The site on this target, a SecDF P1 head subdomain-containing protein from Nioella sp., posed a mixed chemical problem. Its strands and loops set hydrophobic side chains among glutamates, arginines and small polar residues, so a partner had to cover nonpolar surface without stranding charges. A 70-residue minibinder was changed stepwise, each variant being compared with the best design so far, the parent sequence. All structures and binding outcomes here were predicted from modeled interfaces, and none was measured.

Target sequence: MLLALVVGLSSNASSEPMPGGAEIILTAQGQIYTIPVDQIASVVARTGEFTGTPVVELELSAEGAVLLAQVTTAHLNQQLDLAVCGDVLMSPTVREPITGGSLLISGGFSMEEATTLAGRIAGQVPCG

Starting binder: EIALSDNARAVLFEDLPDGYLYVLSDRPLELGERYRLSAGSSATAETQRRRRQRGRLRYFTRLRWTPPPQ

Modelled complex:
């Protein structure tokens, strides 16, 4: 995903996670799964294409994609809590495995909140 | 019946009771078409946007989830 544009000012911001970024914690049916920061290839806050409200978009590494596919397959039709920095951000019900390594976090964020969250995942903003 | 997993990859389900499914695909899904999900429910493609991602044209589709028939 992440490409540097040579031309002028970039209108979209994309961050690669750095060491020390917040881990993503998934919880379903009492099982706890961790997506380590080194399995997050990129994270960006942007305006959601369908709702016009802010979202955080993630691209995972190949290893992260396998983990997410396994977790979502194991918990089909179950509620899956997604947490960053100890805060549960959303609790979707899994209706289809997520196998492509792309994850979209929505949760009623302002753009400021989405930007801060993306920064926390990327290791640019401390938790708390 | 057309299987969603043969055509697209899910990116997230929204946390709503009658929620939406968001998928990315290399080919457009047919709007209005009902796609079978892995667990036997279905989702109908409602809205689609083209998106350029890493130099590739992708299709980003919102589908409405439907519980399986009784």
């Amino acid at each position: 995903m992440l490409l540097a544009l040579v031309v002028g000012l970039s209108s979209n911001a994309s961050s690669e996670p750095m060491p020390g970024g917040a881990e993503i914690i998934l919880t379903a049916q009492g099982q706890i799964y961790t997506i380590p920061v080194d399995q997050i290839a990129s994270v960006v806050a942007r305006t959601g294409e369908f709702t016009g409200t802010p979202v955080v978009e993630l691209e995972l590494s190949a290893e992260g994609a396998v983990l997410l596919a396994q977790v979502t397959t194991a918990h089909l039709n179950q509620q899956l809590d997604l947490a960053v920095c100890g805060d549960v951000l959303m609790s979707p019900t899994v209706r289809e495995p997520i196998t492509g390594g792309s994850l979209l976090i929505s949760g009623g964020f302002s753009m400021e909140e989405a930007t801060t969250l993306a920064g926390r995942i990327a290791g640019q903003v401390p938790c708390g | 019946e057309i299987a969603l997993s043969d055509n697209a990859r899910a990116v997230l389900f929204e946390d709503l009771p009658d929620g939406y499914l968001y998928v990315l695909s290399d080919r457009p899904l047919e709007l209005g078409e009902r796609y079978r999900l892995s667990a036997g429910s279905s989702a109908t493609a409602e809205t689609q946007r083209r998106r350029r991602q890493r130099g590739r044209l992708r299709y980003f589709t919102r589908l409405r989830w439907t519980p399986p028939p009784q």

## Variant 1: L37D

I'd call L37D a heavy loser for predicted binding. The binder's Leu37, on its second strand, had rested against the target's Arg95 and Glu96, whereas aspartate only grazed them. It probably offered too little nonpolar surface and brought an unwelcome negative charge near Glu96.

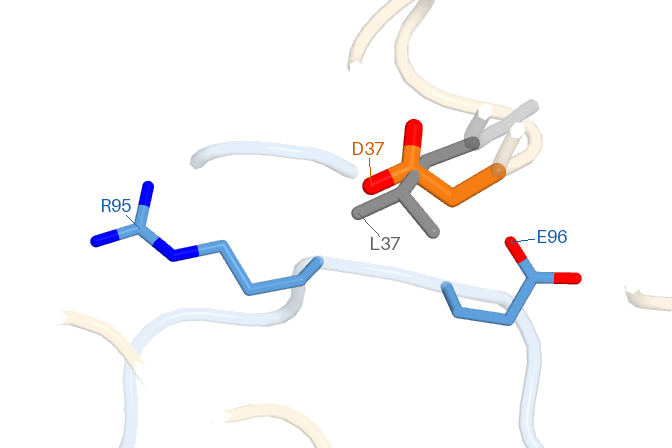
L37D beside the target's Arg95 and Glu96, with the old side chain gray, the new one orange and target residues blue. The close-ups each come from a single predicted structure, whose polar contacts are dashed; the text counts only contacts that most of the models share.

## Variant 2: L37W and W65Q

Modeling suggested that, upon L37W and W65Q, the binder lost much of its affinity. Tryptophan at 37 kept the target's Arg95 but gave up Glu96, while glutamine on the fourth strand scarcely reached Arg95, which the binder's Trp65 had covered. Either change could have been responsible.

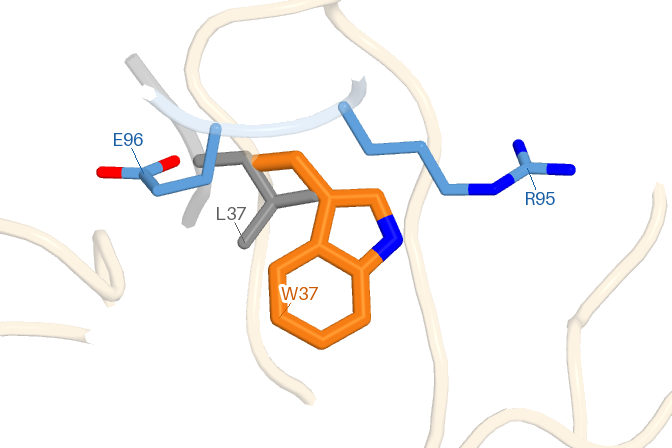
L37W with the target's Arg95 and Glu96.

## Variant 3: R54Q

Introducing R54Q was predicted to leave binding intact. Neither arginine nor glutamine at this binder loop position engaged the target consistently, so there was apparently little to lose. The parent sequence stayed.

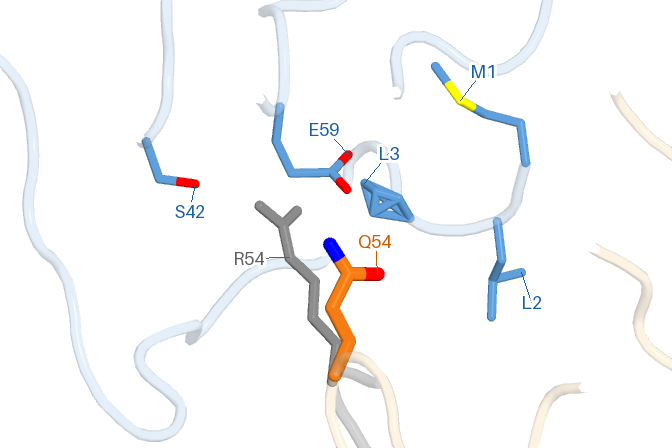
R54Q with the target's Met1, Leu2, Leu3, Ser42 and Glu59.

## Variant 4: L37F

I'd call L37F a loser for modeled binding. Like tryptophan, phenylalanine held the target's Arg95 but not Glu96. The binder moved, gaining backbone hydrogen bonds to Arg95 but losing contacts with the target's Met90 and Pro92. Hydrophobicity alone seemed insufficient here, and leucine's shape probably mattered.

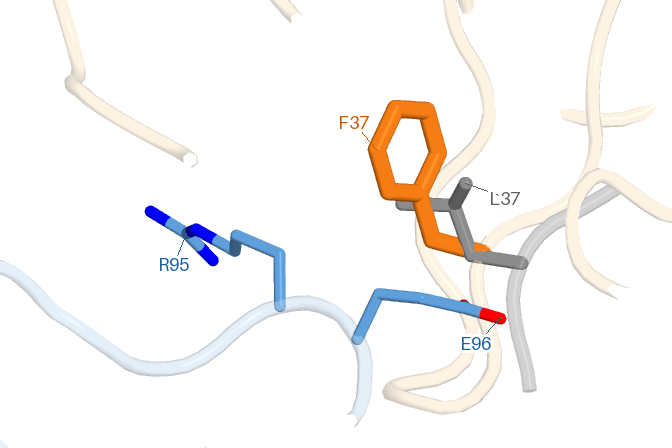
L37F with the target's Arg95 and Glu96.

## Variant 5: R49S and R62N

Upon R49S and R62N, the modeled binder lost affinity. Both arginines had lain against the target's Phe50 from the third and fourth strands. Asparagine maintained that contact, but serine hardly reached. Arginine's long chain and flat guanidinium can cover an aromatic ring, so shortening plausibly hurt, though the changes were not separated.

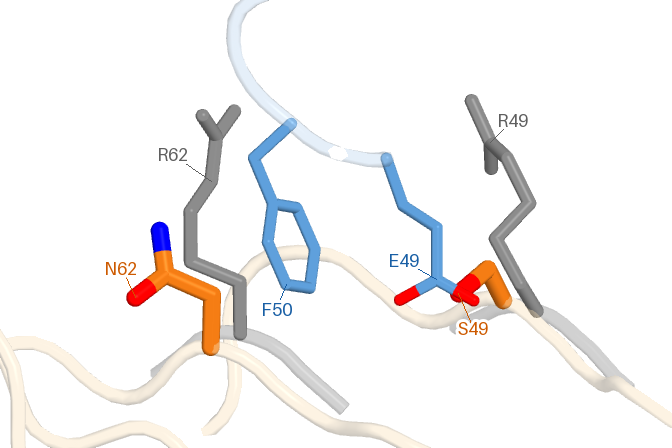
R49S and R62N with the target's Glu49 and Phe50.

## Variant 6: L4M and Y22Q

Introducing L4M and Y22Q left predicted binding about the same. Methionine in the binder's N-terminal loop still met the target's Glu96, and glutamine on the first strand still met Phe50. The binder settled differently, trading some contacts for others, and the parent sequence was retained.

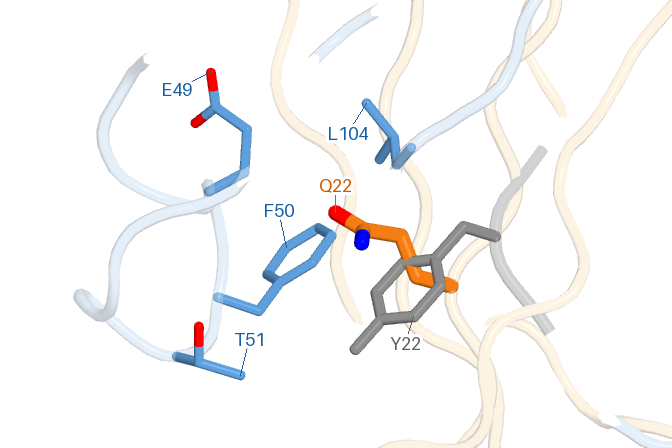
Y22Q with the target's Glu49, Phe50, Thr51 and Leu104.

## Variant 7: V11A and R51L

I'd call V11A with R51L a loser for predicted binding. Alanine only brushed the target's Ser102, where the binder's loop residue Val11 had nestled. On the third strand, leucine removed a likely repulsion from the target's Arg46 but sacrificed salt bridges to Glu49 and Glu57. Either loss could have contributed.

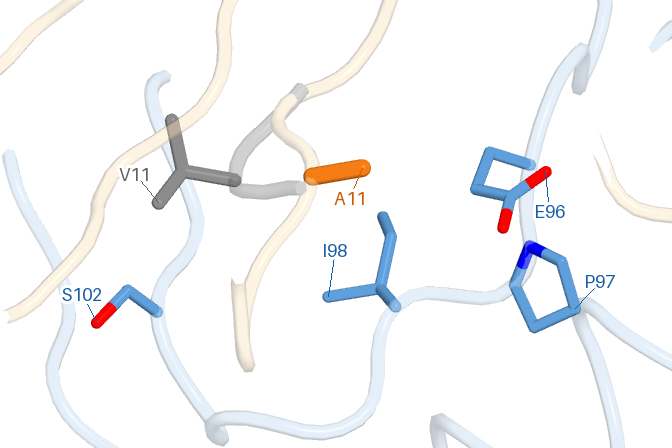
V11A with the target's Glu96, Pro97, Ile98 and Ser102.

## Variant 8: L12I and R51E

Modeling suggested that L12I and R51E together cost affinity. Isoleucine in the binder's loop kept the target's Leu104 but lost Met90. Glutamate at 51 paired with the target's Arg46, yet gave up the bridges to Glu49 and Glu57 and sat near the latter's negative charge. This patch appeared to prefer a cation, although the isoleucine clouded that reading.

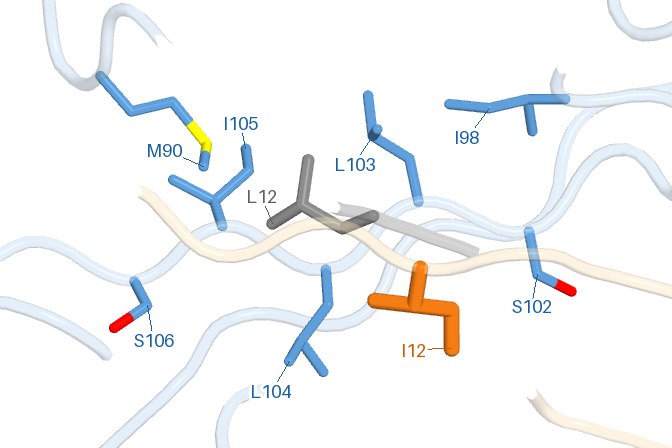
L12I with nearby target residues, including Met90, Ile98 and Leu104.

## Variant 9: V11T and L37Y

Introducing V11T and L37Y was predicted to lower binding sharply. The binder's Val11 had touched the target's Ser102, and its Leu37 had touched Arg95 and Glu96. The variant could not be placed reliably on the target, so no contact explanation was possible, although aromatics at 37 had fared poorly before.

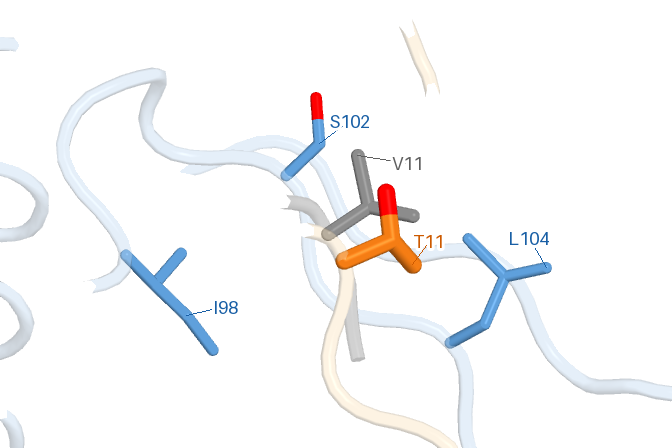
V11T with the target's Ile98, Ser102 and Leu104.

## Variant 10: F13G

I'd call F13G a winner for predicted binding. The binder's loop residue Phe13 had leaned on the target's Val94, Arg95 and Glu96, and glycine surrendered those contacts. However, neighboring Leu12 now reached the target's Leu80 and formed a backbone hydrogen bond with Leu104. Glycine's flexibility, or simply the ring's removal, probably let the loop settle against the target's strand. This became the parent sequence.

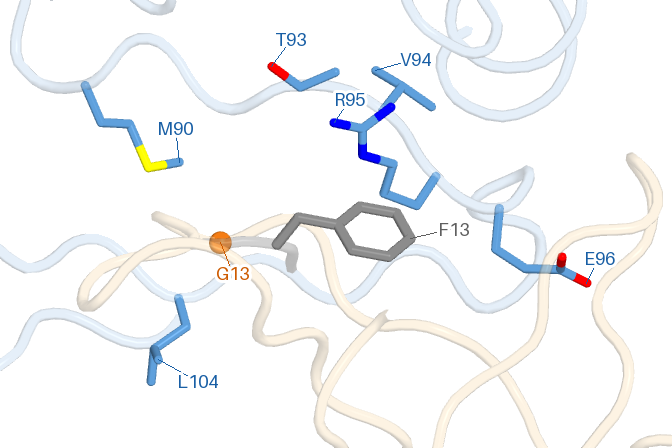
F13G with nearby target residues, including Val94, Arg95, Glu96 and Leu104.

## Variant 11: A10L and E33R

Upon A10L and E33R, the binder was predicted to lose affinity. Leucine in the loop kept alanine's contact with the target's Glu96 and added Ile98, while binder position 33, on the second strand, stayed out of the interface. The binder's Arg9 had less contact with the target's Thr99, but the contacts did not clearly explain the decline.

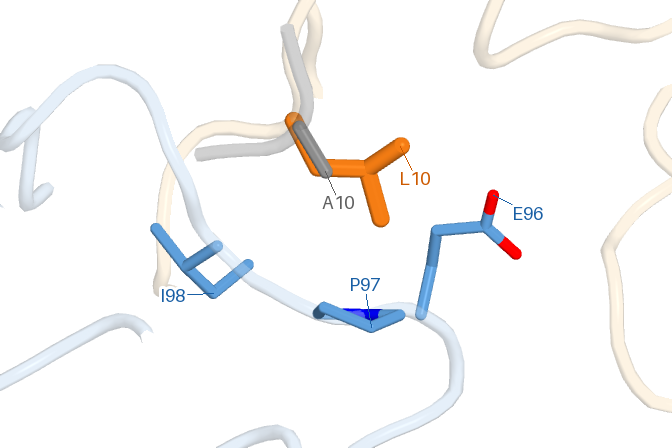
A10L with the target's Glu96, Pro97 and Ile98.

## Variant 12: R9Q and Q53H

Introducing R9Q and Q53H raised predicted binding. Glutamine at 9 gave up arginine's hydrogen bond to the target's Thr99. On the third strand, where Gln53 had only skimmed the target's Glu59, histidine lay against it and hydrogen-bonded to both Glu59 and Ser102. The binder's Arg54 also gained a salt bridge to Glu59. That network was a plausible source of the gain, though neither change was tried alone, and both entered the parent sequence.

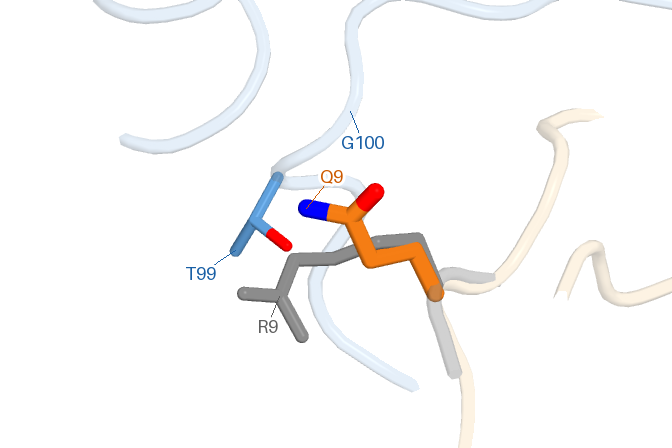
R9Q with the target's Thr99 and Gly100.

## Variant 13: L12G and F60L

I'd call L12G with F60L a loser for modeled binding. The binder's Leu12 had sat among the target's Leu80, Met90, Pro92, Ile98 and Leu103, with backbone hydrogen bonds to Ser102 and Leu104. Glycine left that hydrophobic pocket empty, the likelier cause. Leucine at 60, on the fourth strand, kept the target's Phe50 and exchanged Glu49 for Leu104.

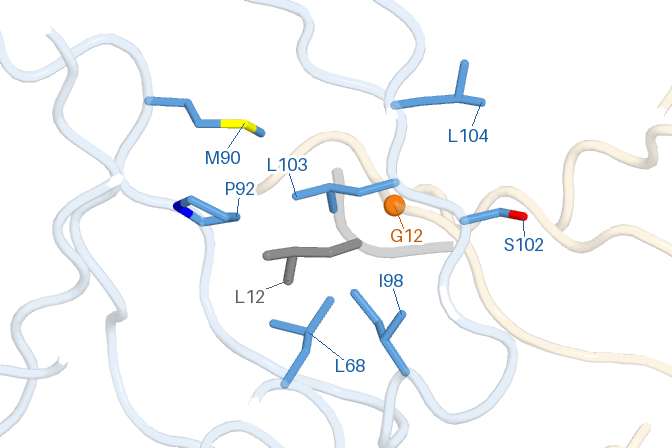
L12G with nearby target residues, including Met90, Pro92, Ile98 and Leu103.

## Variant 14: Y22H and F60M

Modeling suggested that, upon Y22H and F60M, the binder retained its affinity. Both new side chains still touched the target's Phe50, and methionine also preserved the contact with Glu49. Covering the ring seemed to matter more than the exact residues doing it. The parent sequence was kept.

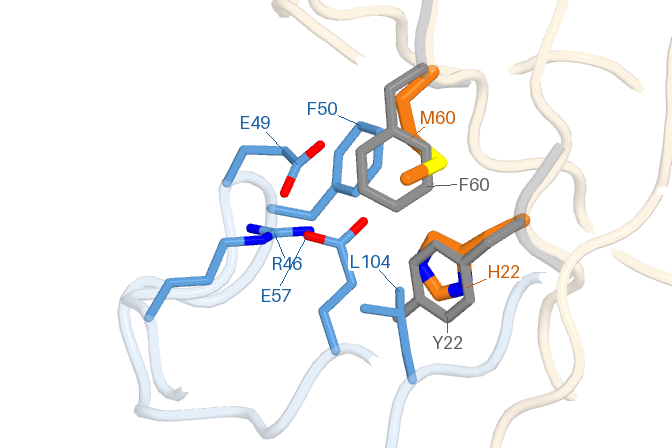
F60M and Y22H with the target's Arg46, Glu49, Phe50, Glu57 and Leu104.

## Variant 15: H53P

Introducing H53P lowered predicted binding. Proline abandoned histidine's hydrogen bonds to the target's Glu59 and Ser102, and the binder's Arg54 lost its links to Glu59 and the Leu60 backbone. This supported a role for histidine, although proline may also have distorted the strand.

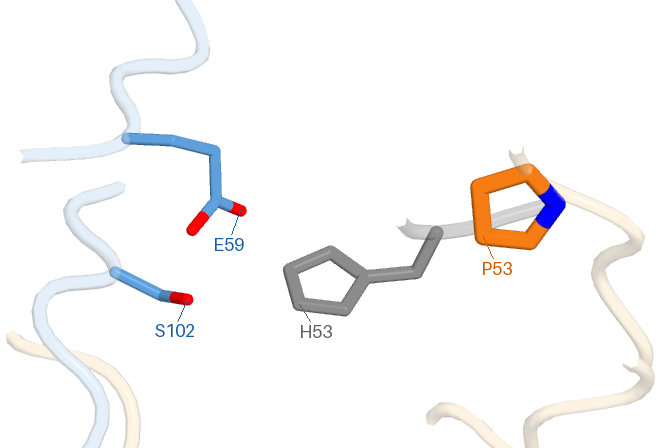
H53P with the target's Glu59 and Ser102.

## Variant 16: A10P and E14D

I'd call A10P with E14D neutral for predicted binding. In the binder's loop, proline met the target's Glu96 as alanine had. The shorter aspartate traded a hydrogen bond to the target's Ser91 backbone for contact with Met90. These exchanges apparently balanced, and neither change was carried forward.

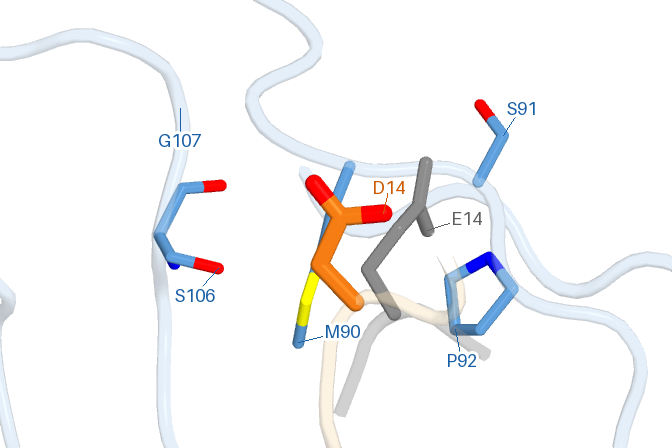
E14D with nearby target residues, including Met90, Ser91 and Pro92.

## Variant 17: D15H and R62M

Upon D15H and R62M, the modeled binder retained its affinity. Histidine forfeited the salt bridge between the binder's loop residue Asp15 and the target's Arg95, while methionine took over arginine's contact with Phe50. The bridge seemed dispensable, perhaps because water competes well for such charges. The parent sequence stood.

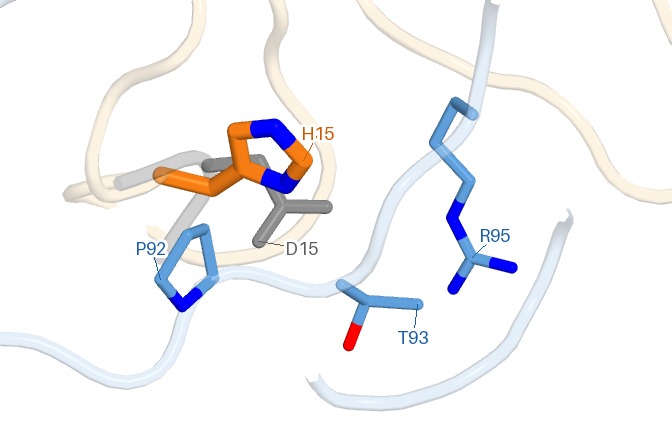
D15H with the target's Pro92, Thr93 and Arg95.

## Variant 18: A39D and R62H

Introducing A39D and R62H lowered predicted binding steeply. Histidine still touched the target's Phe50. Aspartate, in a binder loop, put a charge against the target's Leu76 where alanine had been, and also reached Asn77. The binder's Leu37 lost both Arg95 and Glu96. I suspected the charge beside a hydrophobic residue, but could not exclude the histidine.

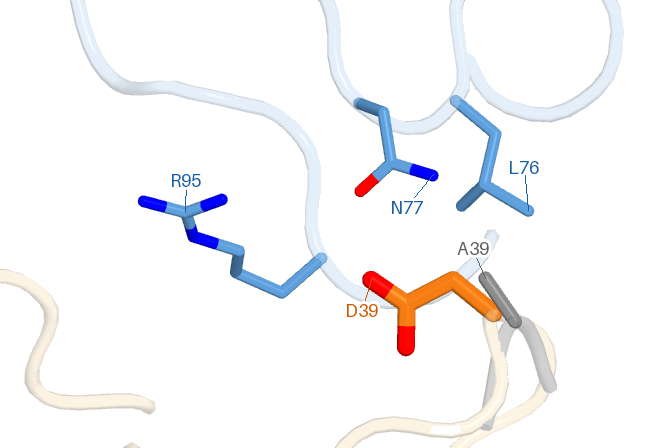
A39D with the target's Leu76, Asn77 and Arg95.

## Variant 19: S38N and R54V

I'd call S38N with R54V a loser for predicted binding. Asparagine in the binder's loop preserved serine's hydrogen bonds to the target's Glu96 and added contact with Pro97. Valine lost arginine's salt bridge to the target's Glu59 and hydrogen bond to the Leu60 backbone. Arg54 had been replaceable when idle in variant 3 but had since become engaged, making its loss the likelier explanation.

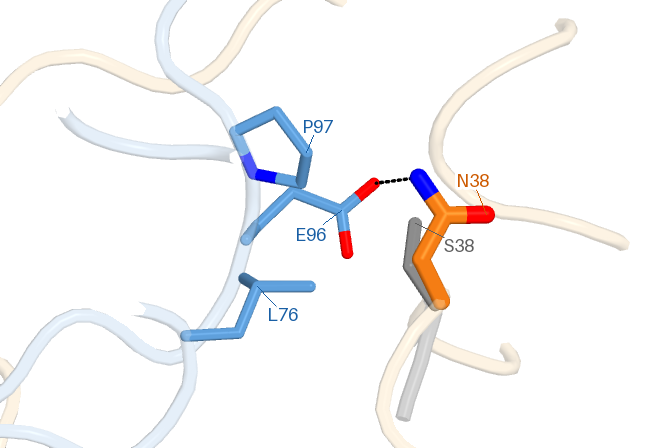
S38N with the target's Leu76, Glu96 and Pro97.

## What the target wants

The best design was variant 12, carrying F13G, R9Q and Q53H. Its predicted binding was far better than the starting binder's, and its interface was modeled with confidence.

Final binder: EIALSDNAQAVLGEDLPDGYLYVLSDRPLELGERYRLSAGSSATAETQRRRRHRGRLRYFTRLRWTPPPQ

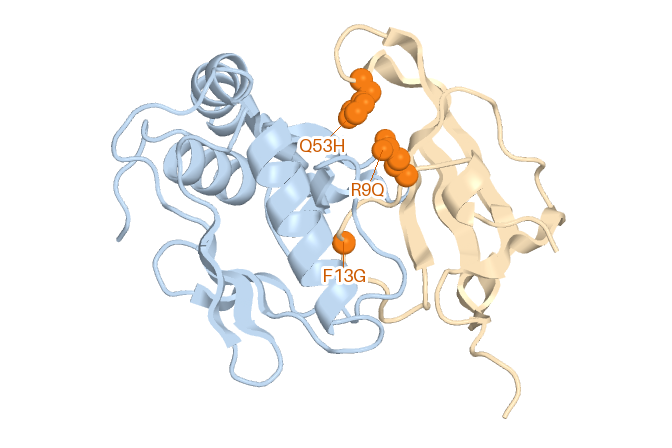
The final complex, with the target pale blue, the binder pale orange and side chains that differ from the start as orange spheres.

The predictions favored a binder loop lying close along the target's strand at Ser102 to Leu104, with valine at 11, leucine at 12 filling the pocket around Leu80, Met90 and Ile98, and glycine at 13. Against the target's Arg95 and Glu96 they favored leucine at 37, with the binder's Ser38 hydrogen-bonding to Glu96 and a small nonpolar residue at 39 beside Leu76.

The target's acidic residues appeared to want cations and hydrogen-bond donors, with the binder's Arg51 facing Glu49 and Glu57, and its His53 and Arg54 facing Glu59. The target's Phe50 was more permissive, accepting several sizeable side chains at binder positions 22, 60 and 62.

The models argued most directly against aspartate or aromatics at binder position 37 and proline at 53. Less certainly, since these came from paired changes, they disfavored shrinking residues 11, 12 or 49, placing a charge at 39, and removing the engaged arginines at 51 and 54.